# A nanobody against ABC transporter arginine-binding protein 1

The starting design was a 122-residue nanobody, modelled against a helix, loop and strand of ABC transporter arginine-binding protein 1 from Pseudomonadota. Nobody measured binding here: every structure and effect came from computational prediction.

Target sequence: MIVAGMTPTPEREKRISFSQPVTAFGPGLVVRDDNKKVYRSQQDLKGDIVGTMTGTDYTQALIKSGIPKEVKVYDSPADMMHDLSLGRIAAGMNDYPVMKYHEKSGAYKGMHVVDGYKPEHIAPMAFGVKKGNDKLLADINTALTAMKADGTLQKIKAKWGMP

Starting nanobody: QVQLVESGGGLVQAGGSLRLSCAASGSIFKIYRMGWYRQAPGKQRELVAVILDDGTTIYADSVEGRSTISSDNAKNTVYLQLSSLKPEDTAVYYCNAFAQLAPNPGGPRHYWGQGTQVTVSS

Modelled complex:
């Protein structure tokens, strides 16, 4: 049984059936507390040195946009956060839920997740099951529908910083 | 370091044409986008045309239909053909590359040429 939150892709759908979306997210930004610039959209990154994560669609979109002064691509979130703390980058871009989790856990000293940043793209997140396990998939979708209807999903999302 | 060498600017009469070229040289790992911006006196620098590494072209509205950008990726060179030139096209034209150096591929940054003057007389 494969039950995991993941973004549906054509390659994954060869082996995995996906539930209805649980949430949808895009990148967020982390900045040092002394960075007073207002970031409402990707355009507001103009002129900044921006760190981001390898292997994401929003990194490729950011590079293609040419909006930042420089894009630094990291394999490790810890290395990106280190450079952010040292002032080597003005902002770090990563999955919004991941960053909100770390912020709420107190991991970001002198840094915070930007409120009100609207990413250019969002991606759905859904449960994946082994292809052909139709009963499990139907059961998952029934549960998600019930949780959406009674507010349980919204409460879980809020507790974990998920959109 | 990346060096951008522009050529092809000059004085031309309205209705005429120019071809700008720009060659990038240096320790380049990859060029993600390359092209041209311009700055007229008293105005902010604005995009004219760029070409991405996948061949996608982007044109400012003011030059669409009168310009063609192309690249020779083997030479790290872009060409901008401007036609039906107007006095309002008078500006300094800057080559730009959004490129990543070798051997330190931390990610791309903007590099700029020194600019070439294009003057369109009425």
């Amino acid at each position: 049984m494969i039950v995991a939150g993941m973004t549906p892709t054509p390659e994954r759908e060869k082996r995995i059936s996906f539930s209805q979306p649980v949430t949808a997210f895009g990148p967020g930004l982390v900045v040092r507390d002394d960075n007073k610039k207002v970031y409402r959209s990707q355009q507001d990154l103009k002129g900044d040195i921006v760190g981001t994560m390898t292997g994401t669609d929003y990194t490729q979109a950011l590079i293609k946009s040419g909006i930042p002064k420089e894009v630094k691509v990291y394999d490790s979130p810890a290395d990106m956060m280190h450079d952010l703390s040292l002032g080597r980058i003005a902002a770090g871009m990563n999955d919004y839920p991941v960053m909100k989790y770390h912020e709420k856990s107190g991991a970001y000293k002198g840094m915070h997740v930007v409120d009100g940043y609207k990413p250019e793209h969002i991606a759905p997140m859904a449960f994946g099951v082994k292809k052909g396990n139709d009963k499990l998939l139907a059961d998952i979708n029934t549960a998600l529908t019930a949780m959406k209807a009674d507010g349980t999903l919204q409460k879980i999302k809020a507790k974990w910083g998920m959109p | 370091q990346v060096q951008l060498v522009e050529s092809g600017g000059g004085l031309v009469q309205a209705g005429g044409s120019l071809r700008l070229s720009c060659a990038a040289s240096g320790s380049i790992f990859k060029i993600y986008r390359m092209g041209w911006y311009r700055q007229a006196p008293g105005k902010q620098r604005e995009l004219v045309a760029v070409i991405l590494d996948d061949g996608t072209t982007i044109y400012a509205d003011s030059v669409e239909g009168r310009s063609t950008i192309s690249s020779d990726n083997a030479k790290n060179t872009v060409y901008l053909q401007l036609s039906s030139l107007k006095p309002e096209d008078t500006a300094v034209y800057y080559c730009n590359a959004f490129a990543q150096l070798a051997p330190n591929p931390g990610g791309p940054r903007h590099y700029w040429g020194q600019g070439t003057q294009v003057t369109v007389s009425s």

Numbering runs sequentially along each chain, without an antibody scheme. At the helix, binder Y32 and F98 rested on target I63, binder R33 hydrogen-bonded to the backbone of target S65, and binder D54 formed a salt bridge with target K64. CDR3 followed the strand, with binder G106, P108 and H110 pairing backbone to backbone with target V73, V71 and K69, respectively. Binder R109 formed a salt bridge with target E70.

All substitutions were in the binder, and each mutant was compared with its parent, the best design up to that point.

## The salt bridges and the helix contacts

After D to I at position 54 and R to T at position 109, the binder was predicted to bind far more loosely. No reliable pose emerged. These residues had paired with target K64 and E70, and neutral replacements cannot form salt bridges, though the blame could not be divided between them.

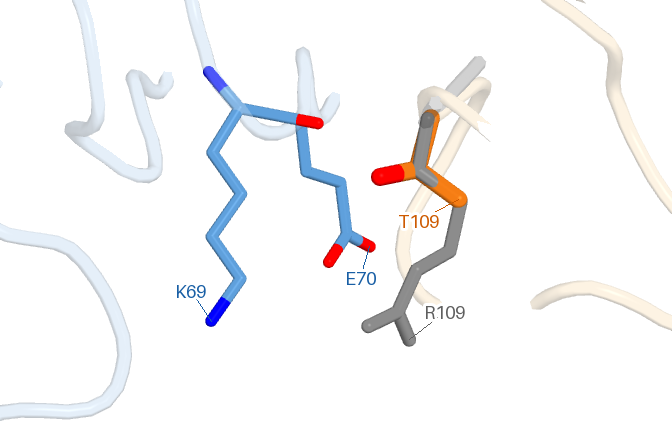
R to T at 109, overlaid on the parent's pose near target K69 and E70, with the old side chain gray, the new one orange and the target blue. Dashes in these pictures mark polar contacts in a single prediction; the text counts only contacts that most of the models share.

With R to H at position 109 and H to Y at position 110, predicted engagement was far worse than the parent's. Histidine is short and mostly neutral, a poor stand-in for arginine against target E70. Tyrosine may also have been too large where H110 had hydrogen-bonded to the backbone of target G66 and P68.

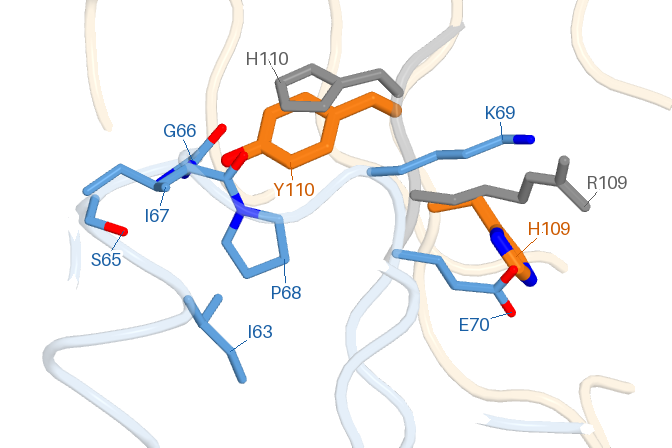
R to H at 109 and H to Y at 110, overlaid on the parent's pose near target G66, P68, K69 and E70.

Once Y to F at position 32, F to I at position 98 and G to E at position 107 were combined, binding was expected to drop sharply. Both aromatics had lain against target I63, while G107 only grazed target V71 and K72. Losing the ring at 98 or glycine's flexibility could have mattered, but there was no trustworthy pose to inspect.

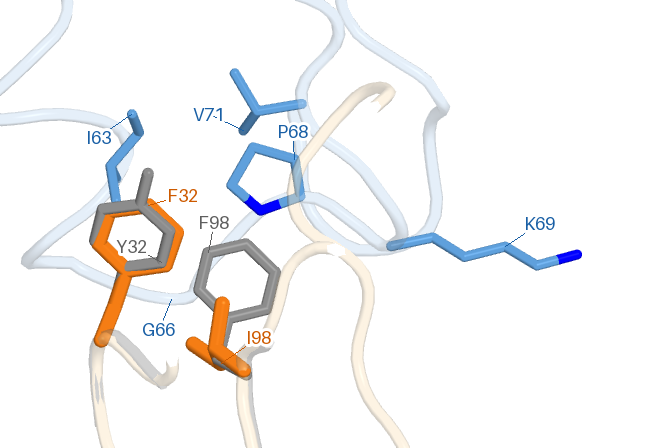
Y to F at 32 and F to I at 98, overlaid on the parent's pose near target I63, G66 and V71.

Given Y to F at position 32, P to A at position 108 and R to Y at position 109, the binder was predicted to bind much less strongly. Alanine offered less surface than the proline that had covered target I63 and V71, and tyrosine lacked a charge for target E70. Either might explain why the complex became uncertain.

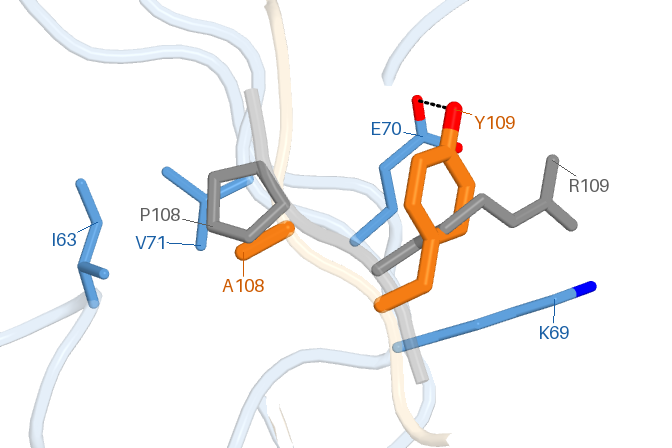
P to A at 108 and R to Y at 109 beside target I63, E70 and V71.

The modelled interface after R to K at position 33 was far less stable, with no convincing pose. R33 had lain over target S65 and G66 and hydrogen-bonded to the S65 backbone. Since lysine kept the charge, the site probably needed arginine's reach and flat, hydrogen-bonding guanidinium group.

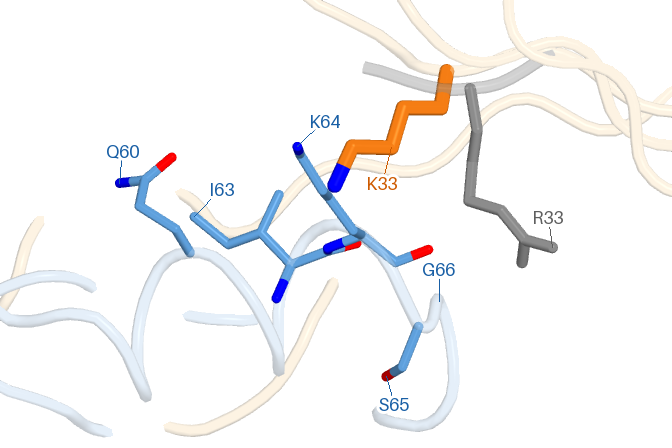
R to K at 33, overlaid on the parent's pose near target K64, S65 and G66.

## CDR3 along the target strand

G to R at position 106 gave a large predicted gain in affinity. Glycine had offered only backbone pairing with target V73. Arginine kept that, added a hydrogen bond to the V73 backbone and lay against target K72 and Y74, so its long side chain plausibly made use of uncovered strand surface. Binder R109 lost its salt bridge and H110 its packing on target G66, yet this mutant became the parent.

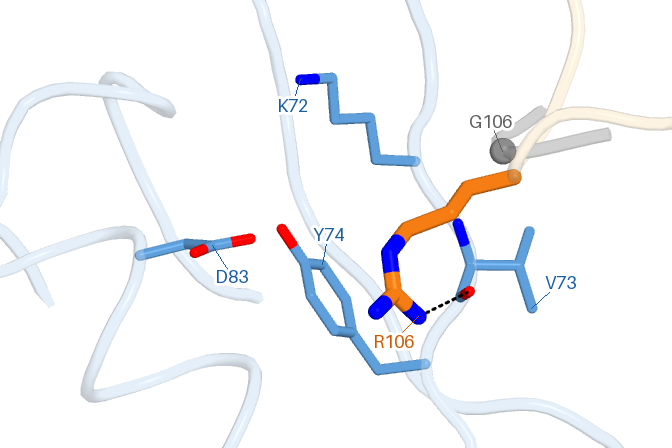
G to R at 106 beside target K72, V73, Y74 and D83.

After R to I at both positions 33 and 106, the predicted grip was far looser, and the binder could not be placed reliably. Isoleucine has no side-chain donors to replace the arginines' hydrogen bonds, from 33 to the backbone of target K64 and S65 and from 106 to that of V73.

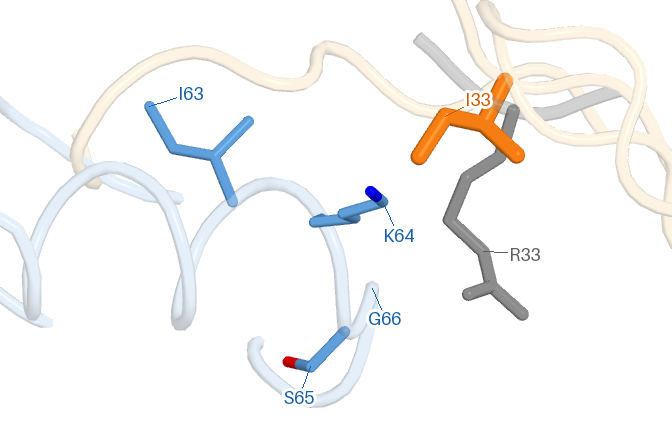
R to I at 33, overlaid on the parent's pose near target I63, K64, S65 and G66.

With F to P at position 98 and R to K at position 106, the target was engaged far less well in the prediction. Proline removed the ring from target I63 and G66 and may have distorted the base of CDR3. That made it impossible to tell whether lysine could serve against target K72 and Y74.

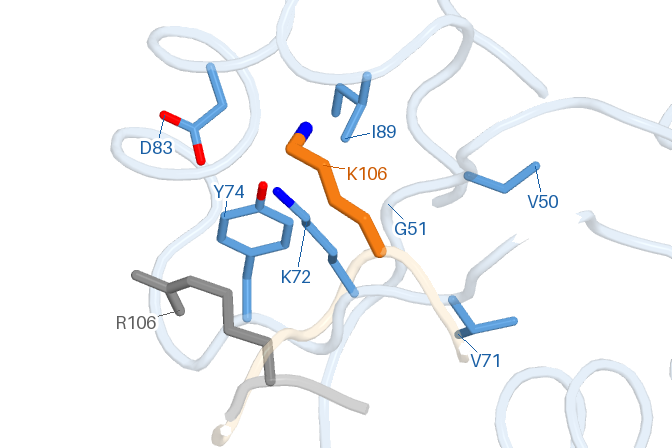
R to K at 106, overlaid on the parent's pose near target K72, Y74 and D83.

Once Y to F at position 32, N to D at position 104 and P to V at position 108 went in, binding was expected to increase. F32 still touched target I63, and V108 kept both its I63 contact and its backbone bond to target V71, though it no longer packed on V71. Valine generally suits an extended strand. D104, replacing a residue with no steady contact, sat near the like charge of target E70.

Elsewhere, binder F98 reached target V71, R109 recovered its salt bridge and H110 settled back on G66, while R106 lost its packing on K72 and H110 its backbone bond to K69. No single substitution could be credited, and all three were carried forward.

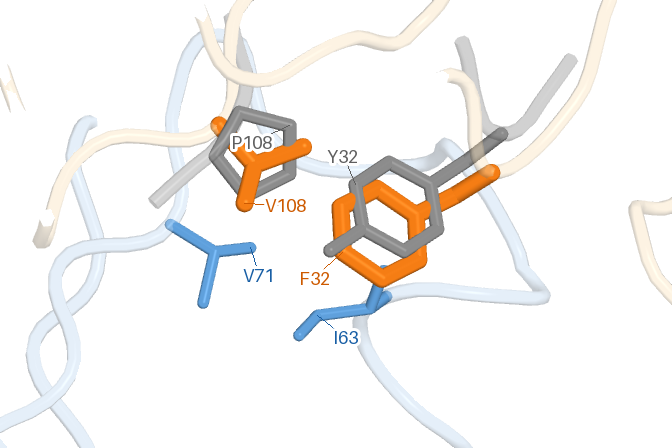
Y to F at 32 and P to V at 108 beside target I63 and V71.

Given R to Y at position 109 alone, the binder was predicted to bind less strongly. Tyrosine still lay against target E70, but a hydrogen bond replaced the salt bridge. Binder R106 gained a hydrogen bond to target T54, and D104 was no longer close to E70. Neither compensated, suggesting that the charge pair was worth keeping, and the parent stayed.

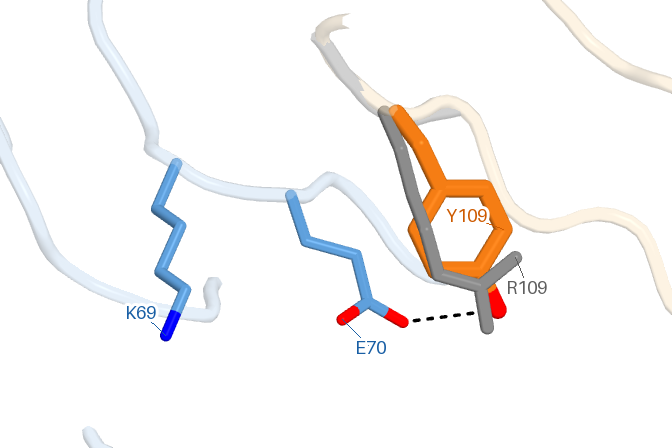
R to Y at 109 beside target K69 and E70.

## CDR2 and the surface around I63

The interface after D to W at position 53, R to N at position 106 and R to K at position 109 was computed to be far less stable. D53 had only brushed target K64, R106 had paired with the V73 backbone and R109 with E70. Tryptophan's bulk or the loss of either arginine could have contributed, but no dependable pose was available to show how.

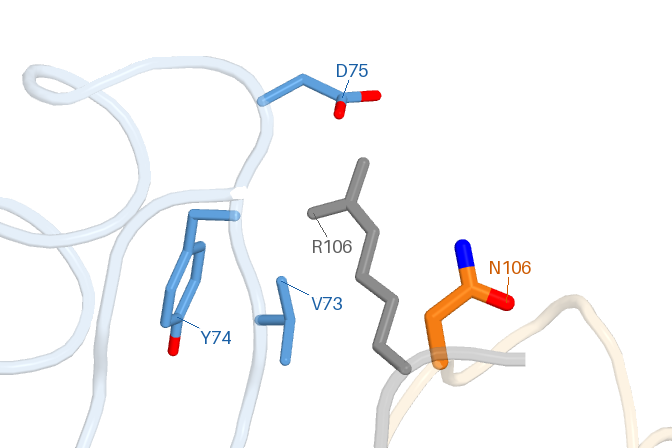
R to N at 106 beside target V73, Y74 and D75.

F to D at position 32 with D to I at position 54 caused a large predicted loss of affinity. The pair put a charge where a ring had met hydrophobic target I63, and a hydrocarbon where an acid had met target K64. Both mismatches plausibly helped unseat the binder.

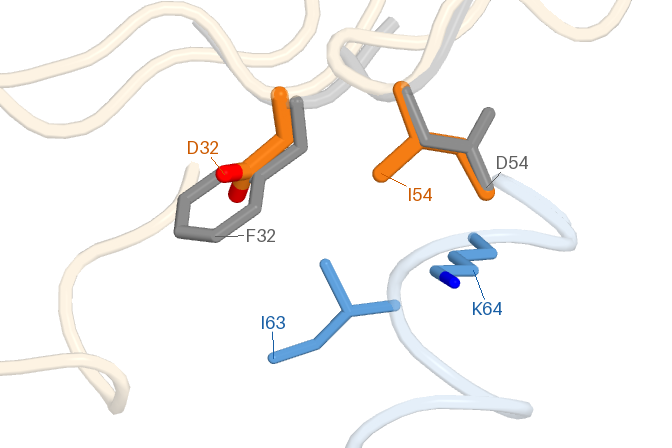
F to D at 32 and D to I at 54, overlaid on the parent's pose near target I63 and K64.

After L to I at position 52, T to R at position 56 and F to M at position 98, the binder was expected to hold far more loosely. L52 had rested on target K64, and T56 had no lasting contact. Flexible methionine may have been a poor substitute for the ring spanning target I63, G66 and V71, although the other substitutions could also have been responsible.

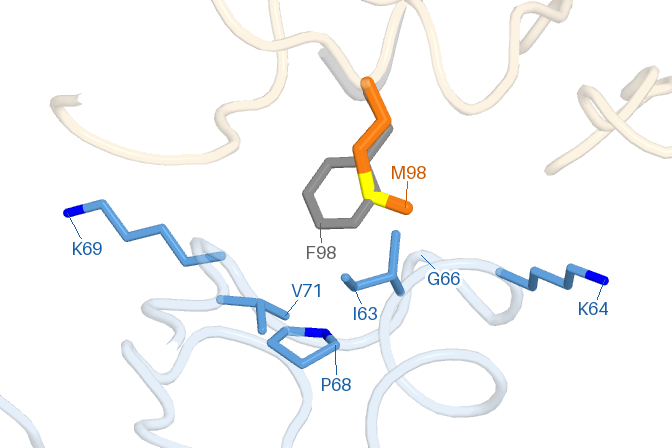
F to M at 98, overlaid on the parent's pose near target I63, G66 and V71.

## The CDR3 and CDR1 loops

With R to Y at position 106 and H to N at position 110, modelled engagement was far worse, and the pose was uncertain. Tyrosine could in principle have kept the backbone pairing with target V73, but lacked arginine's charge. Asparagine may have been too small to reproduce histidine's fit against target G66, P68 and K69.

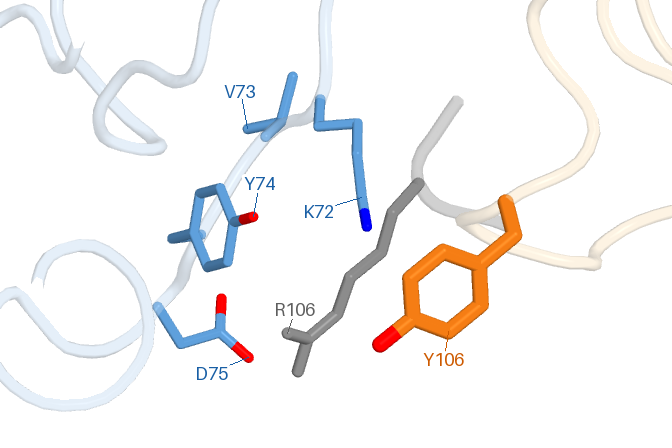
R to Y at 106, overlaid on the parent's pose near target K72, V73, Y74 and D75.

Once F to R at position 32, R to I at position 33 and R to Y at position 106 were made, binding was expected to fall steeply. Besides changing the residue paired with target V73, this put a charge by I63 and removed the side chain that bonded to the S65 backbone. The polarity of CDR1 probably no longer matched the helix.

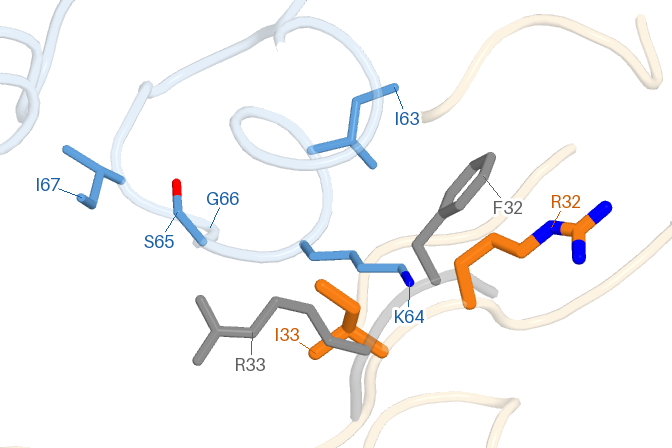
F to R at 32 and R to I at 33, overlaid on the parent's pose near target I63, K64 and S65.

Given F to V at position 29 and P to T at position 105, the binder was predicted to bind more strongly. Neither position touched the target consistently before or after, so direct contacts did not explain the result. Binder R106 regained its packing on target K72, perhaps because the loop shifted. This mutant became the parent.

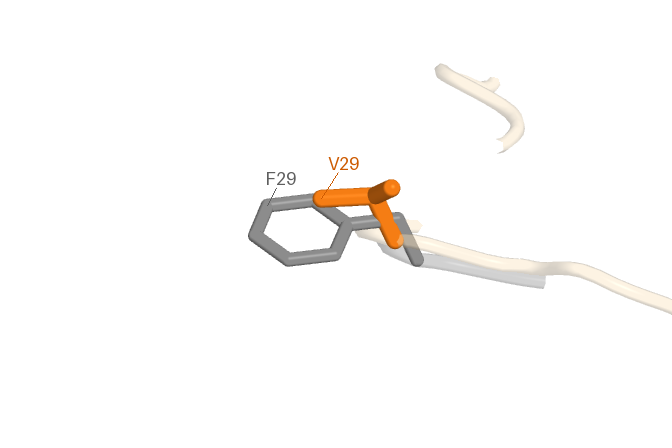
F to V at 29, with no target residue close enough to draw.

The predicted interface after F to M at position 32, R to T at position 33 and F to S at position 98 was far less stable, with no credible pose. Both rings on target I63 were gone, and threonine was probably too short to reach the backbone of target K64 and S65. The parent was retained.

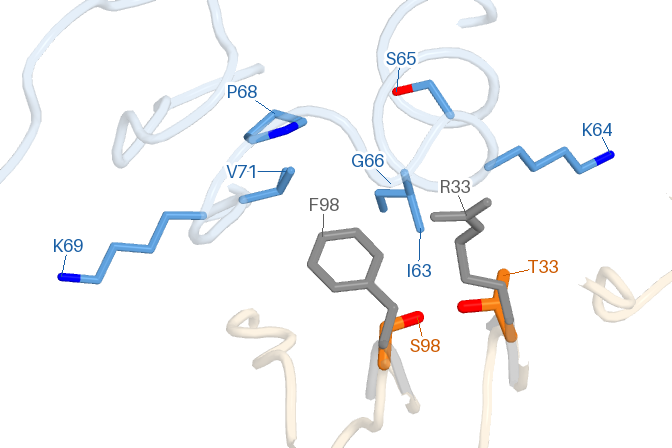
R to T at 33 and F to S at 98, overlaid on the parent's pose near target I63, S65, G66 and V71.

## What this target wants

The best design carried V29, F32, D104, T105, R106 and V108. It was predicted to bind far better than the start, with a confidently modelled interface in which R106 lay against target K72, V73 and Y74 and formed a salt bridge with D79.

Final nanobody: QVQLVESGGGLVQAGGSLRLSCAASGSIVKIFRMGWYRQAPGKQRELVAVILDDGTTIYADSVEGRSTISSDNAKNTVYLQLSSLKPEDTAVYYCNAFAQLAPDTRGVRHYWGQGTQVTVSS

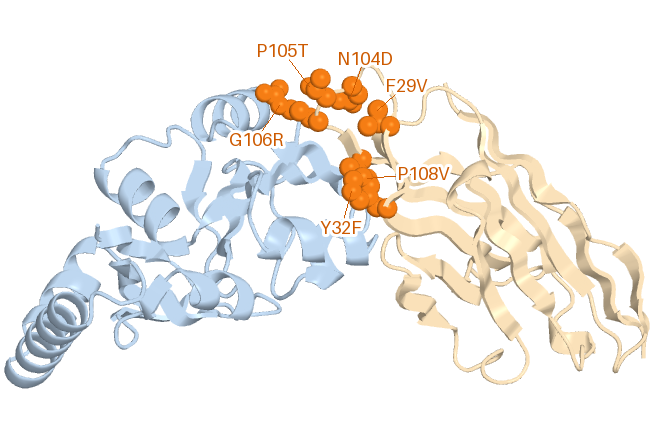
The whole final complex, with the target pale blue, the binder pale orange and side chains that differ from the start as orange spheres.

The predictions favored hydrophobic cover for target I63 from binder F32, F98 and V108, with CDR3 backbone pairing to target V71 and V73. Single substitutions gave the clearest support to three binder arginines: R33 at the end of the helix, R106 along the strand and R109 opposite target E70. Binder L52 and D54 against target K64, and H110 against the G66 to K69 loop, also looked worth keeping, though they were only changed in combinations.

The predictions argued against lysine at 33 and tyrosine at 109 and, less directly, against charges beside target I63 or losing the ring at 98. Binder D104 remained near the like charge of target E70, so it may have been merely tolerated.